The target was 5-hydroxyisourate hydrolase-like isoform X2 from Acipenseroidei. Its site consisted mostly of strands and neighbouring loops, and the binder was an antibody Fv.

Target sequence: MTLETMTQVHRSPLTTHVLNTARGAPAANLALSLYRLEGPPNLQEWRPLTCGVTNSDGRCPDLVSPETFTAGMYKMRFETGDYWNKLGETSFYPYVEIAFNIIDPSQKYHIPLLLSQFSYSTYRGS

Starting Fv: VH: EVQLVESGGGLVQPGGSLRLSCAASGFTFSEARMSWVRQAPGKGPEWVANIGARTGRAHYVDSVKGRFTISRDNAKNSLYLQMNSLRAEDTAVYYCARDNTHKFAFDYWGQGTLVTVSS VL: DIQMTQSPSSLSASVGDRVTVTCRASEFIGQMLNWYQQKPGKAPKVLIYAAAILLSGVPSRFSGSGSGTDFTLTISSLQPEDFATYYCQQWNPDGSTFGQGTKLEIK

The two are predicted to dock like this:
């Protein structure tokens, strides 16, 4: 078993990076969760897939494995209100949810969150 | 204040049936995913079944499939577990638990109701 | 099925001690791991979710760590009310699996 083989088993095709733009720093210890929309067209529900917490670099490695990442509509939920409350501040946003479509699950997707107390933005990277 | 109160436990013969109920209050029951979790004497907890809030879709641990049925009545804020063809190994305290889908954890539990299956 | 193995099965410690309990999953589960405390005659109570996040009202002496398959619960300075049985749990929307438990006893 090679080191390269072990590192590839844990690579996530879906990544995020949370940055606190008000402080110019990564947002550490921010809880997040991932869902996929499932069910027939008239009775769809967000199925929870995984959760995690951002590390000191504002990243959450190992969100999904390549084996379980399939095409569909996804939603990532960030507990931004709790994050700001731990810092002794109040966010206008109690949480942030970012929905996105995955057409080709063999590719890599980066969904960052840039946040302040009164603003957030995201974009699709790779 | 979130409260979950189980009822319906008791002593029953092998092969018998029992229906457990759980009365919920202090949260919007119709939006909450719910589980039954049991704990045999001297053992750790074992998840038994869950039921979705909106879809009513149910899942079961393999050892109870075909014998147990989880259901809910959102108008009555109530969760149920119909247990048929009971066996000695089903003896346990049965807990009603709220399955928080943002924390992915059972964040509230009732105090449990004891089911004893014995000849 | 995902199997959760805790160690040790029991542990004796004194007030003020630092205590660690481990939990190992039979396959990769990311950070979808919870820790529960159970006192005799009571239902389990969740302390930590997502491997490391304390629920509101849980004392800061409790901490969780780990990702993938290996997880640790730590109590940094044991208090009298911490003597209980601790369970890890792998959460899954189609069903969950608990560890066998670690009983923490006063020395």
């Amino acid at each position: 078993m090679t080191l390269e083989t072990m590192t590839q088993v844990h690579r996530s095709p879906l990544t995020t990076h949370v940055l606190n733009t008000a402080r110019g720093a990564p947002a550490a210890n921010l809880a997040l969760s991932l869902y996929r929309l499932e069910g027939p067209p008239n009775l769809q529900e967000w199925r929870p897939l995984t959760c995690g917490v951002t590390n000191s670099d504002g990243r959450c490695p190992d969100l999904v494995s390549p084996e379980t990442f399939t095409a569909g509509m996804y939603k990532m939920r960030f507990e931004t209100g709790d994050y700001w409350n731990k810092l002794g501040e109040t966010s206008f946003y109690p949480y942030v949810e970012i929905a996105f479509n995955i057409i080709d699950p063999s590719q890599k997707y980066h969904i960052p969150l840039l946040l302040s107390q009164f603003s957030y933005s995201t974009y699709r990277g790779s | 204040e979130v409260q979950l109160v189980e009822s319906g436990g008791g002593l029953v013969q092998p092969g018998g049936s029992l229906r457990l109920s759980c009365a919920a209050s202090g949260f919007t029951f119709s939006e909450a995913r719910m589980s039954w979790v049991r704990q045999a004497p001297g053992k750790g907890p074992e998840w038994v079944a869950n039921i979705g809030a909106r879809t009513g879709r149910a899942h079961y641990v393999d050892s109870v499939k075909g014998r147990f049925t989880i259901s809910r009545d959102n108008a009555k804020n109530s969760l149920y577990l119909q247990m048929n063809s009971l066996r000695a190994e089903d003896t346990a305290v049965y807990y009603c638990a709220r399955d928080n889908t943002h924390k992915f954890a059972f964040d509230y539990w009732g105090q449990g109701t004891l089911v004893t299956v014995s000849s | 099925d995902i199997q959760m193995t805790q160690s040790p099965s029991s542990l004796s410690a004194s007030v003020g001690d630092r205590v660690t309990v481990t939990c190992r999953a039979s396959e990769f589960i990311g950070q979808m791991l919870n820790w529960y405390q159970q006192k005799p005659g009571k239902a389990p109570k969740v302390l930590i979710y997502a491997a490391a996040i304390l629920l509101s009202g849980v004392p800061s002496r409790f901490s969780g760590s780990g990702s993938g398959t290996d997880f640790t619960l730590t109590i940094s300075s044991l208090q009298p009310e911490d003597f209980a049985t601790y369970y890890c749990q792998q959460w899954n929307p189609d069903g969950s699996t608990f560890g066998q438990g670690t009983k923490l006893e006063i020395k």

Numbering is sequential along each chain, and binder residues are marked heavy or light. All structures and effects described here were predicted by computer, not measured.

## Step 1: light 28

With light phenylalanine 28 to leucine applied, predicted binding was maintained. The ring had only grazed target Asp62, and leucine made no steady contact, so little seemed at stake. The parent sequence, meaning the best design so far, stayed unchanged.

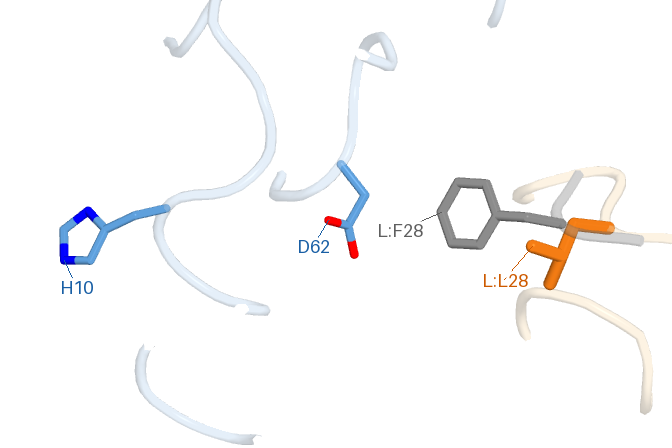
Light phenylalanine 28 (gray) to leucine (orange), with target His10 and Asp62 in blue. Throughout, dashed lines are the polar contacts of just the one model drawn; only those that persist from model to model count as bonds in the text.

## Step 2: heavy 104 and light 28

After heavy phenylalanine 104 to asparagine and light phenylalanine 28 to aspartate, modelled binding moved sharply downward. Heavy Phe104 had rested against target Ser33, Tyr35, Pro48, Thr50 and Cys51, a patch the small, polar asparagine only skimmed. Light Asp28 made no steady contact. Lost aromatic packing was the likeliest cause, though the edits were not separated. Both were dropped.

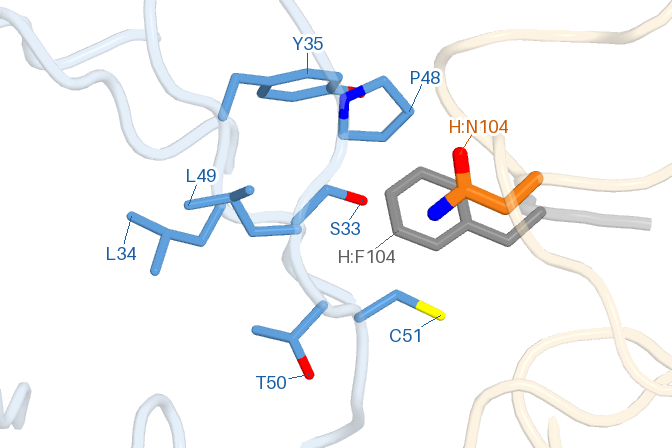
Heavy phenylalanine 104 to asparagine, with target Ser33, Tyr35, Pro48, Thr50 and Cys51.

## Step 3: light 94

Light aspartate 94 to alanine was predicted to be detrimental to binding. A salt bridge with target Arg47 became a glancing contact, since a methyl group cannot pair with a charge. New heavy-chain contacts with target Glu45 and Pro48 apparently did not compensate, and aspartate stayed.

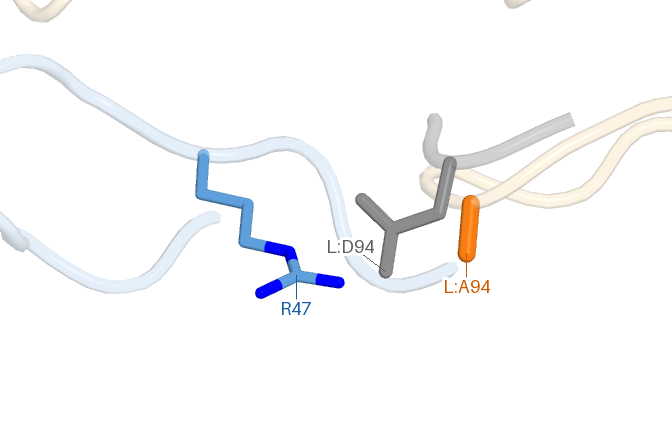
Light aspartate 94 to alanine, beside target Arg47.

## Step 4: heavy 101

With heavy threonine 101 to asparagine, binding was expected to hold level. Both residues hydrogen-bonded to target Tyr35 through their backbone, which probably made the swap unimportant. The parent sequence kept threonine.

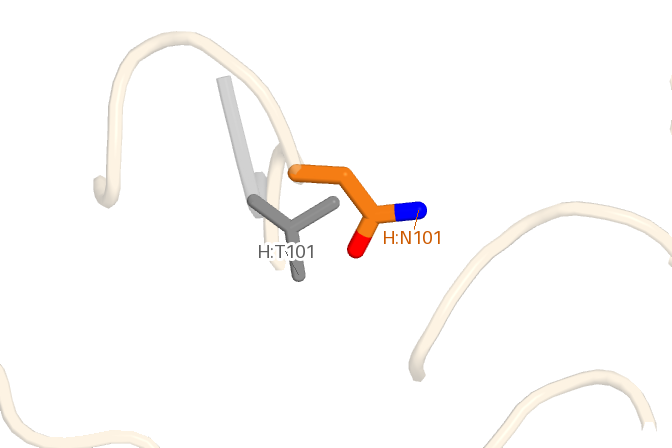
Heavy threonine 101 to asparagine, with no target residue near enough to draw.

## Step 5: light 94

Per the model, light aspartate 94 to glycine sent binding steeply downward. The salt bridge to target Arg47 vanished, leaving no steady contact. Glycine may also have loosened the loop, which would explain its faring worse than alanine. The edit was discarded.

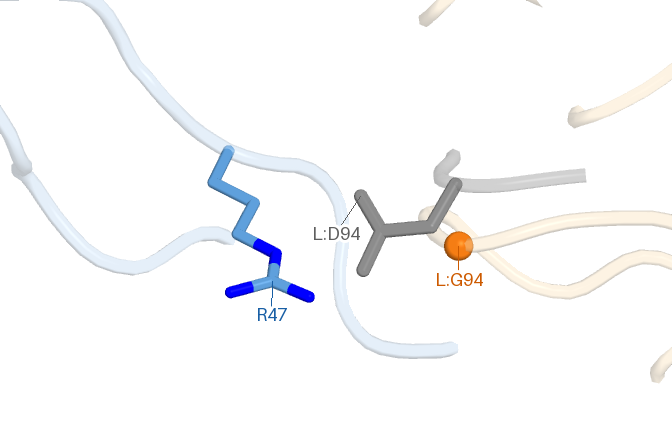
Light aspartate 94 to glycine, beside target Arg47.

## Step 6: light 92

Light asparagine 92 to aspartate was predicted to be neutral for binding. Neither residue engaged the target consistently, so the added charge apparently found no partner. It was not carried forward.

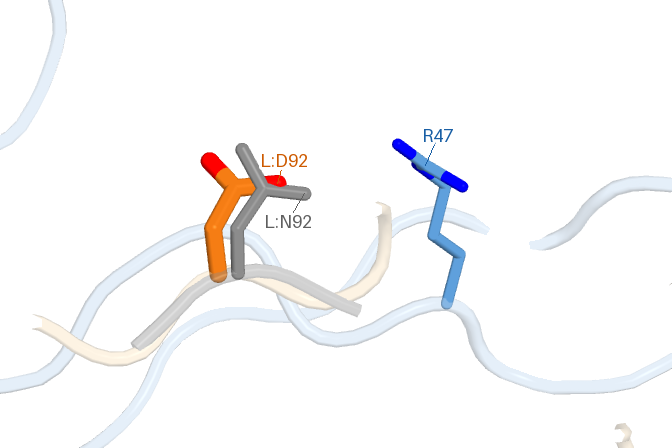
Light asparagine 92 to aspartate, with target Arg47.

## Step 7: light 28 and 94

With light phenylalanine 28 to isoleucine and light aspartate 94 to asparagine applied, computed binding was reduced. Isoleucine lost the faint contact with target Asp62. Asparagine held target Arg47 by a hydrogen bond in place of the salt bridge, and light Pro93 left target Pro48, although the heavy chain gained contacts. Neither edit was kept. Together with the alanine and glycine results, this suggested that the charge itself mattered.

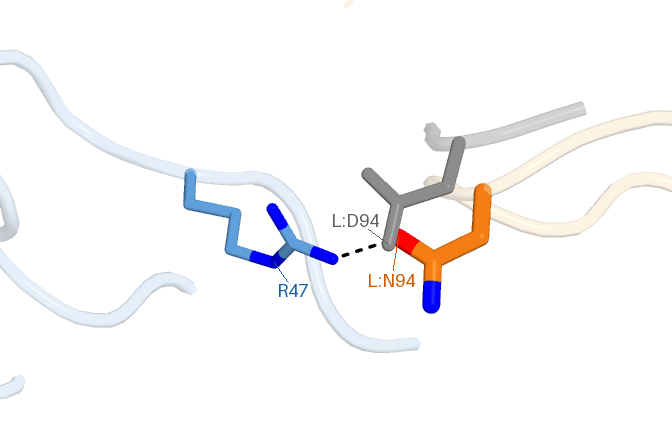
Light aspartate 94 to asparagine, beside target Arg47.

## Step 8: heavy 104 and light 30

After heavy phenylalanine 104 to tyrosine and light glycine 30 to tyrosine, predicted binding fell far below that of the parent sequence. The phenylalanine had been well packed, while the glycine had no steady contact. The edited Fv could not be placed reliably on the target, so contacts could not explain the loss or assign blame. Both edits were dropped.

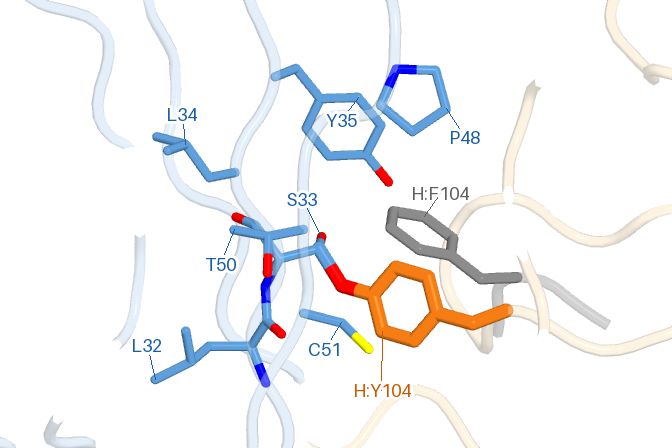
Heavy phenylalanine 104 to tyrosine, with target Ser33, Tyr35, Pro48, Thr50 and Cys51.

## Step 9: heavy 33

Heavy arginine 33 to tryptophan was predicted to benefit binding. Arginine had made no steady contact from this CDR-H1 position, whereas tryptophan lay against target Glu45 and Pro48 and hydrogen-bonded to Glu45. An indole offers both a broad face and an NH donor, which plausibly suited that pair. The backbones of heavy Ala53 and Arg54 also gained hydrogen bonds to target Glu45. This became the parent sequence.

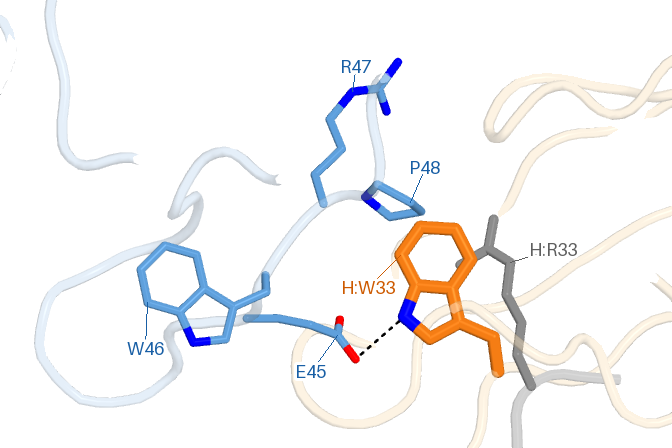
Heavy arginine 33 to tryptophan, with target Glu45 through Pro48.

## Step 10: heavy 33

With heavy tryptophan 33 to glutamate, modelled binding was greatly reduced. The indole's contacts disappeared, as did backbone hydrogen bonds from heavy Ala53, Arg54 and Thr55 to target Glu45. Heavy Arg57 gained a salt bridge to that glutamate, but lost packing, and perhaps repulsion between the acids, seemed to outweigh it. Tryptophan stayed.

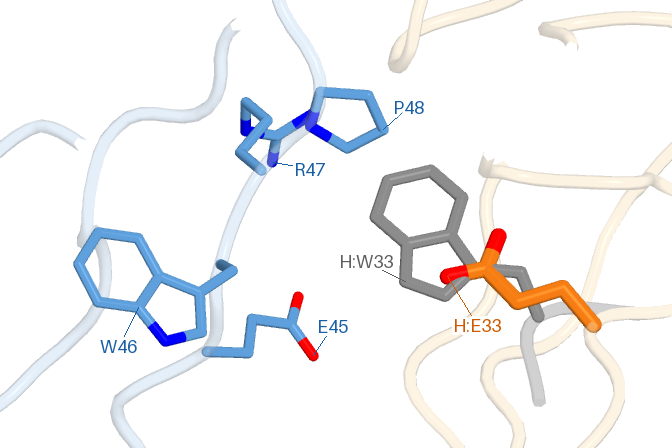
Heavy tryptophan 33 to glutamate, with target Glu45 through Pro48.

## Step 11: light 53

Per the model, light isoleucine 53 to methionine moved binding upward. Both CDR-L2 side chains sat against target Ala31 and Val53, so the local contacts did not explain the gain. Flexible methionine may have let the interface settle, as heavy Phe104 now also reached target Leu49. The edit joined the parent sequence.

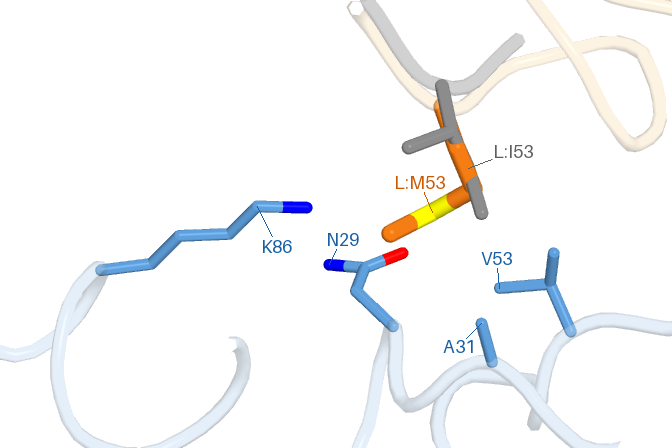
Light isoleucine 53 to methionine, with target Asn29, Ala31, Val53 and Lys86.

## Step 12: light 32

Light methionine 32 to arginine was expected to be neutral for binding. Methionine had touched target Thr50 and Cys51, and arginine kept only Thr50, its aliphatic stem perhaps substituting well enough. Methionine was retained.

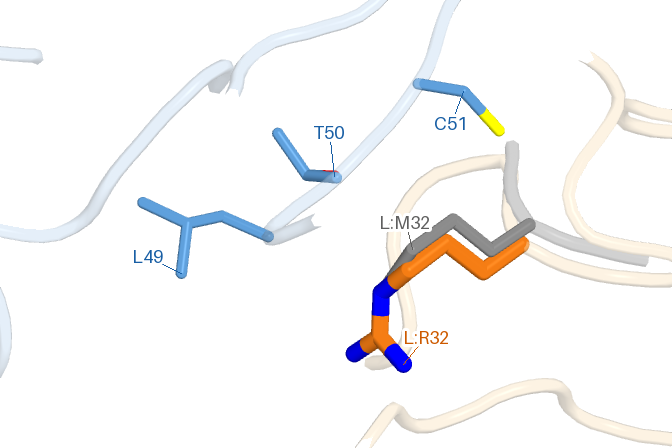
Light methionine 32 to arginine, with target Leu49, Thr50 and Cys51.

## Step 13: light 28 and 92

With light phenylalanine 28 to tyrosine and light asparagine 92 to threonine applied, predicted binding was enhanced. Light Phe28 had by now come to rest against target Asp62, and tyrosine, with its added hydroxyl, made a hydrogen bond there. Light 92 still had no steady contact, and heavy Phe104 lost its packing with target Tyr35. The new bond was a plausible cause, but neither edit was tested alone. Both were carried forward.

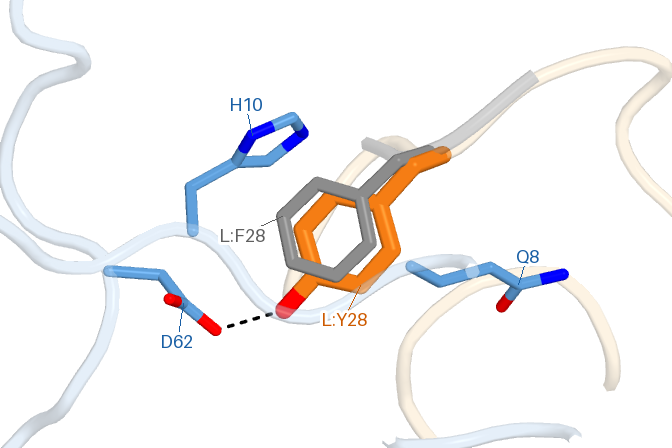
Light phenylalanine 28 to tyrosine, with target Gln8, His10 and Asp62.

## Step 14: heavy 104

After heavy phenylalanine 104 to tyrosine alone, computed binding dropped sharply. Tyrosine kept the packing along target Pro48 through Cys51, reached Ser33, and hydrogen-bonded to the backbone of target Leu34, Leu49 and Thr50. These richer contacts did not explain the loss, though burying a hydroxyl may have cost more than its bonds repaid. Phenylalanine stayed.

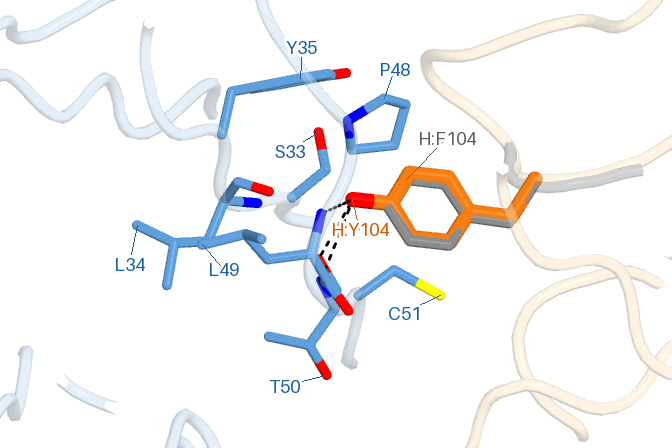
Heavy phenylalanine 104 to tyrosine, with target Ser33 through Tyr35 and Pro48 through Cys51.

## What the predictions favored

The best design came from step 13, combining heavy Trp33 with light Tyr28, Met53 and Thr92. Its interface was confidently modelled, and its predicted binding was far better than at the start.

Final Fv: VH: EVQLVESGGGLVQPGGSLRLSCAASGFTFSEAWMSWVRQAPGKGPEWVANIGARTGRAHYVDSVKGRFTISRDNAKNSLYLQMNSLRAEDTAVYYCARDNTHKFAFDYWGQGTLVTVSS VL: DIQMTQSPSSLSASVGDRVTVTCRASEYIGQMLNWYQQKPGKAPKVLIYAAAMLLSGVPSRFSGSGSGTDFTLTISSLQPEDFATYYCQQWTPDGSTFGQGTKLEIK

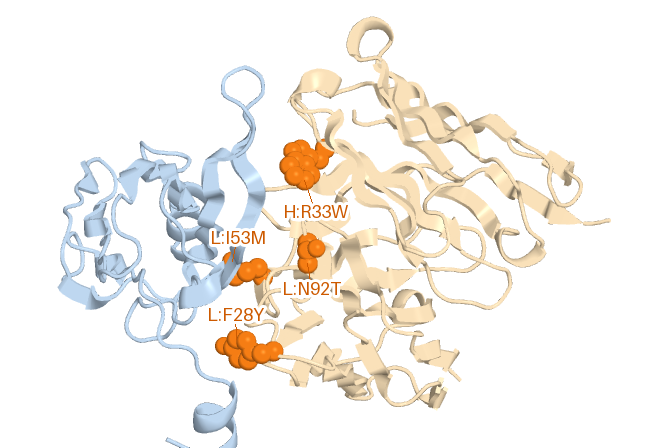
The final complex, with the target pale blue, the binder pale orange and the changed side chains as orange spheres.

The predictions favored three anchors along the target stretch from Glu45 to Cys51: phenylalanine at heavy 104 for nonpolar packing, tryptophan at heavy 33 for target Glu45 and Pro48, and a negatively charged aspartate at light 94 for target Arg47. Around these, they preferred flexible, hydrophobic methionine at light 53 and, less certainly, tyrosine at light 28 as a donor to target Asp62, tested only alongside light Thr92. Heavy 101, light 32 and light 92 tolerated the substitutions tried. The things to avoid were polar groups at heavy 104, even a single hydroxyl, an acid at heavy 33, and uncharged residues at light 94, especially glycine.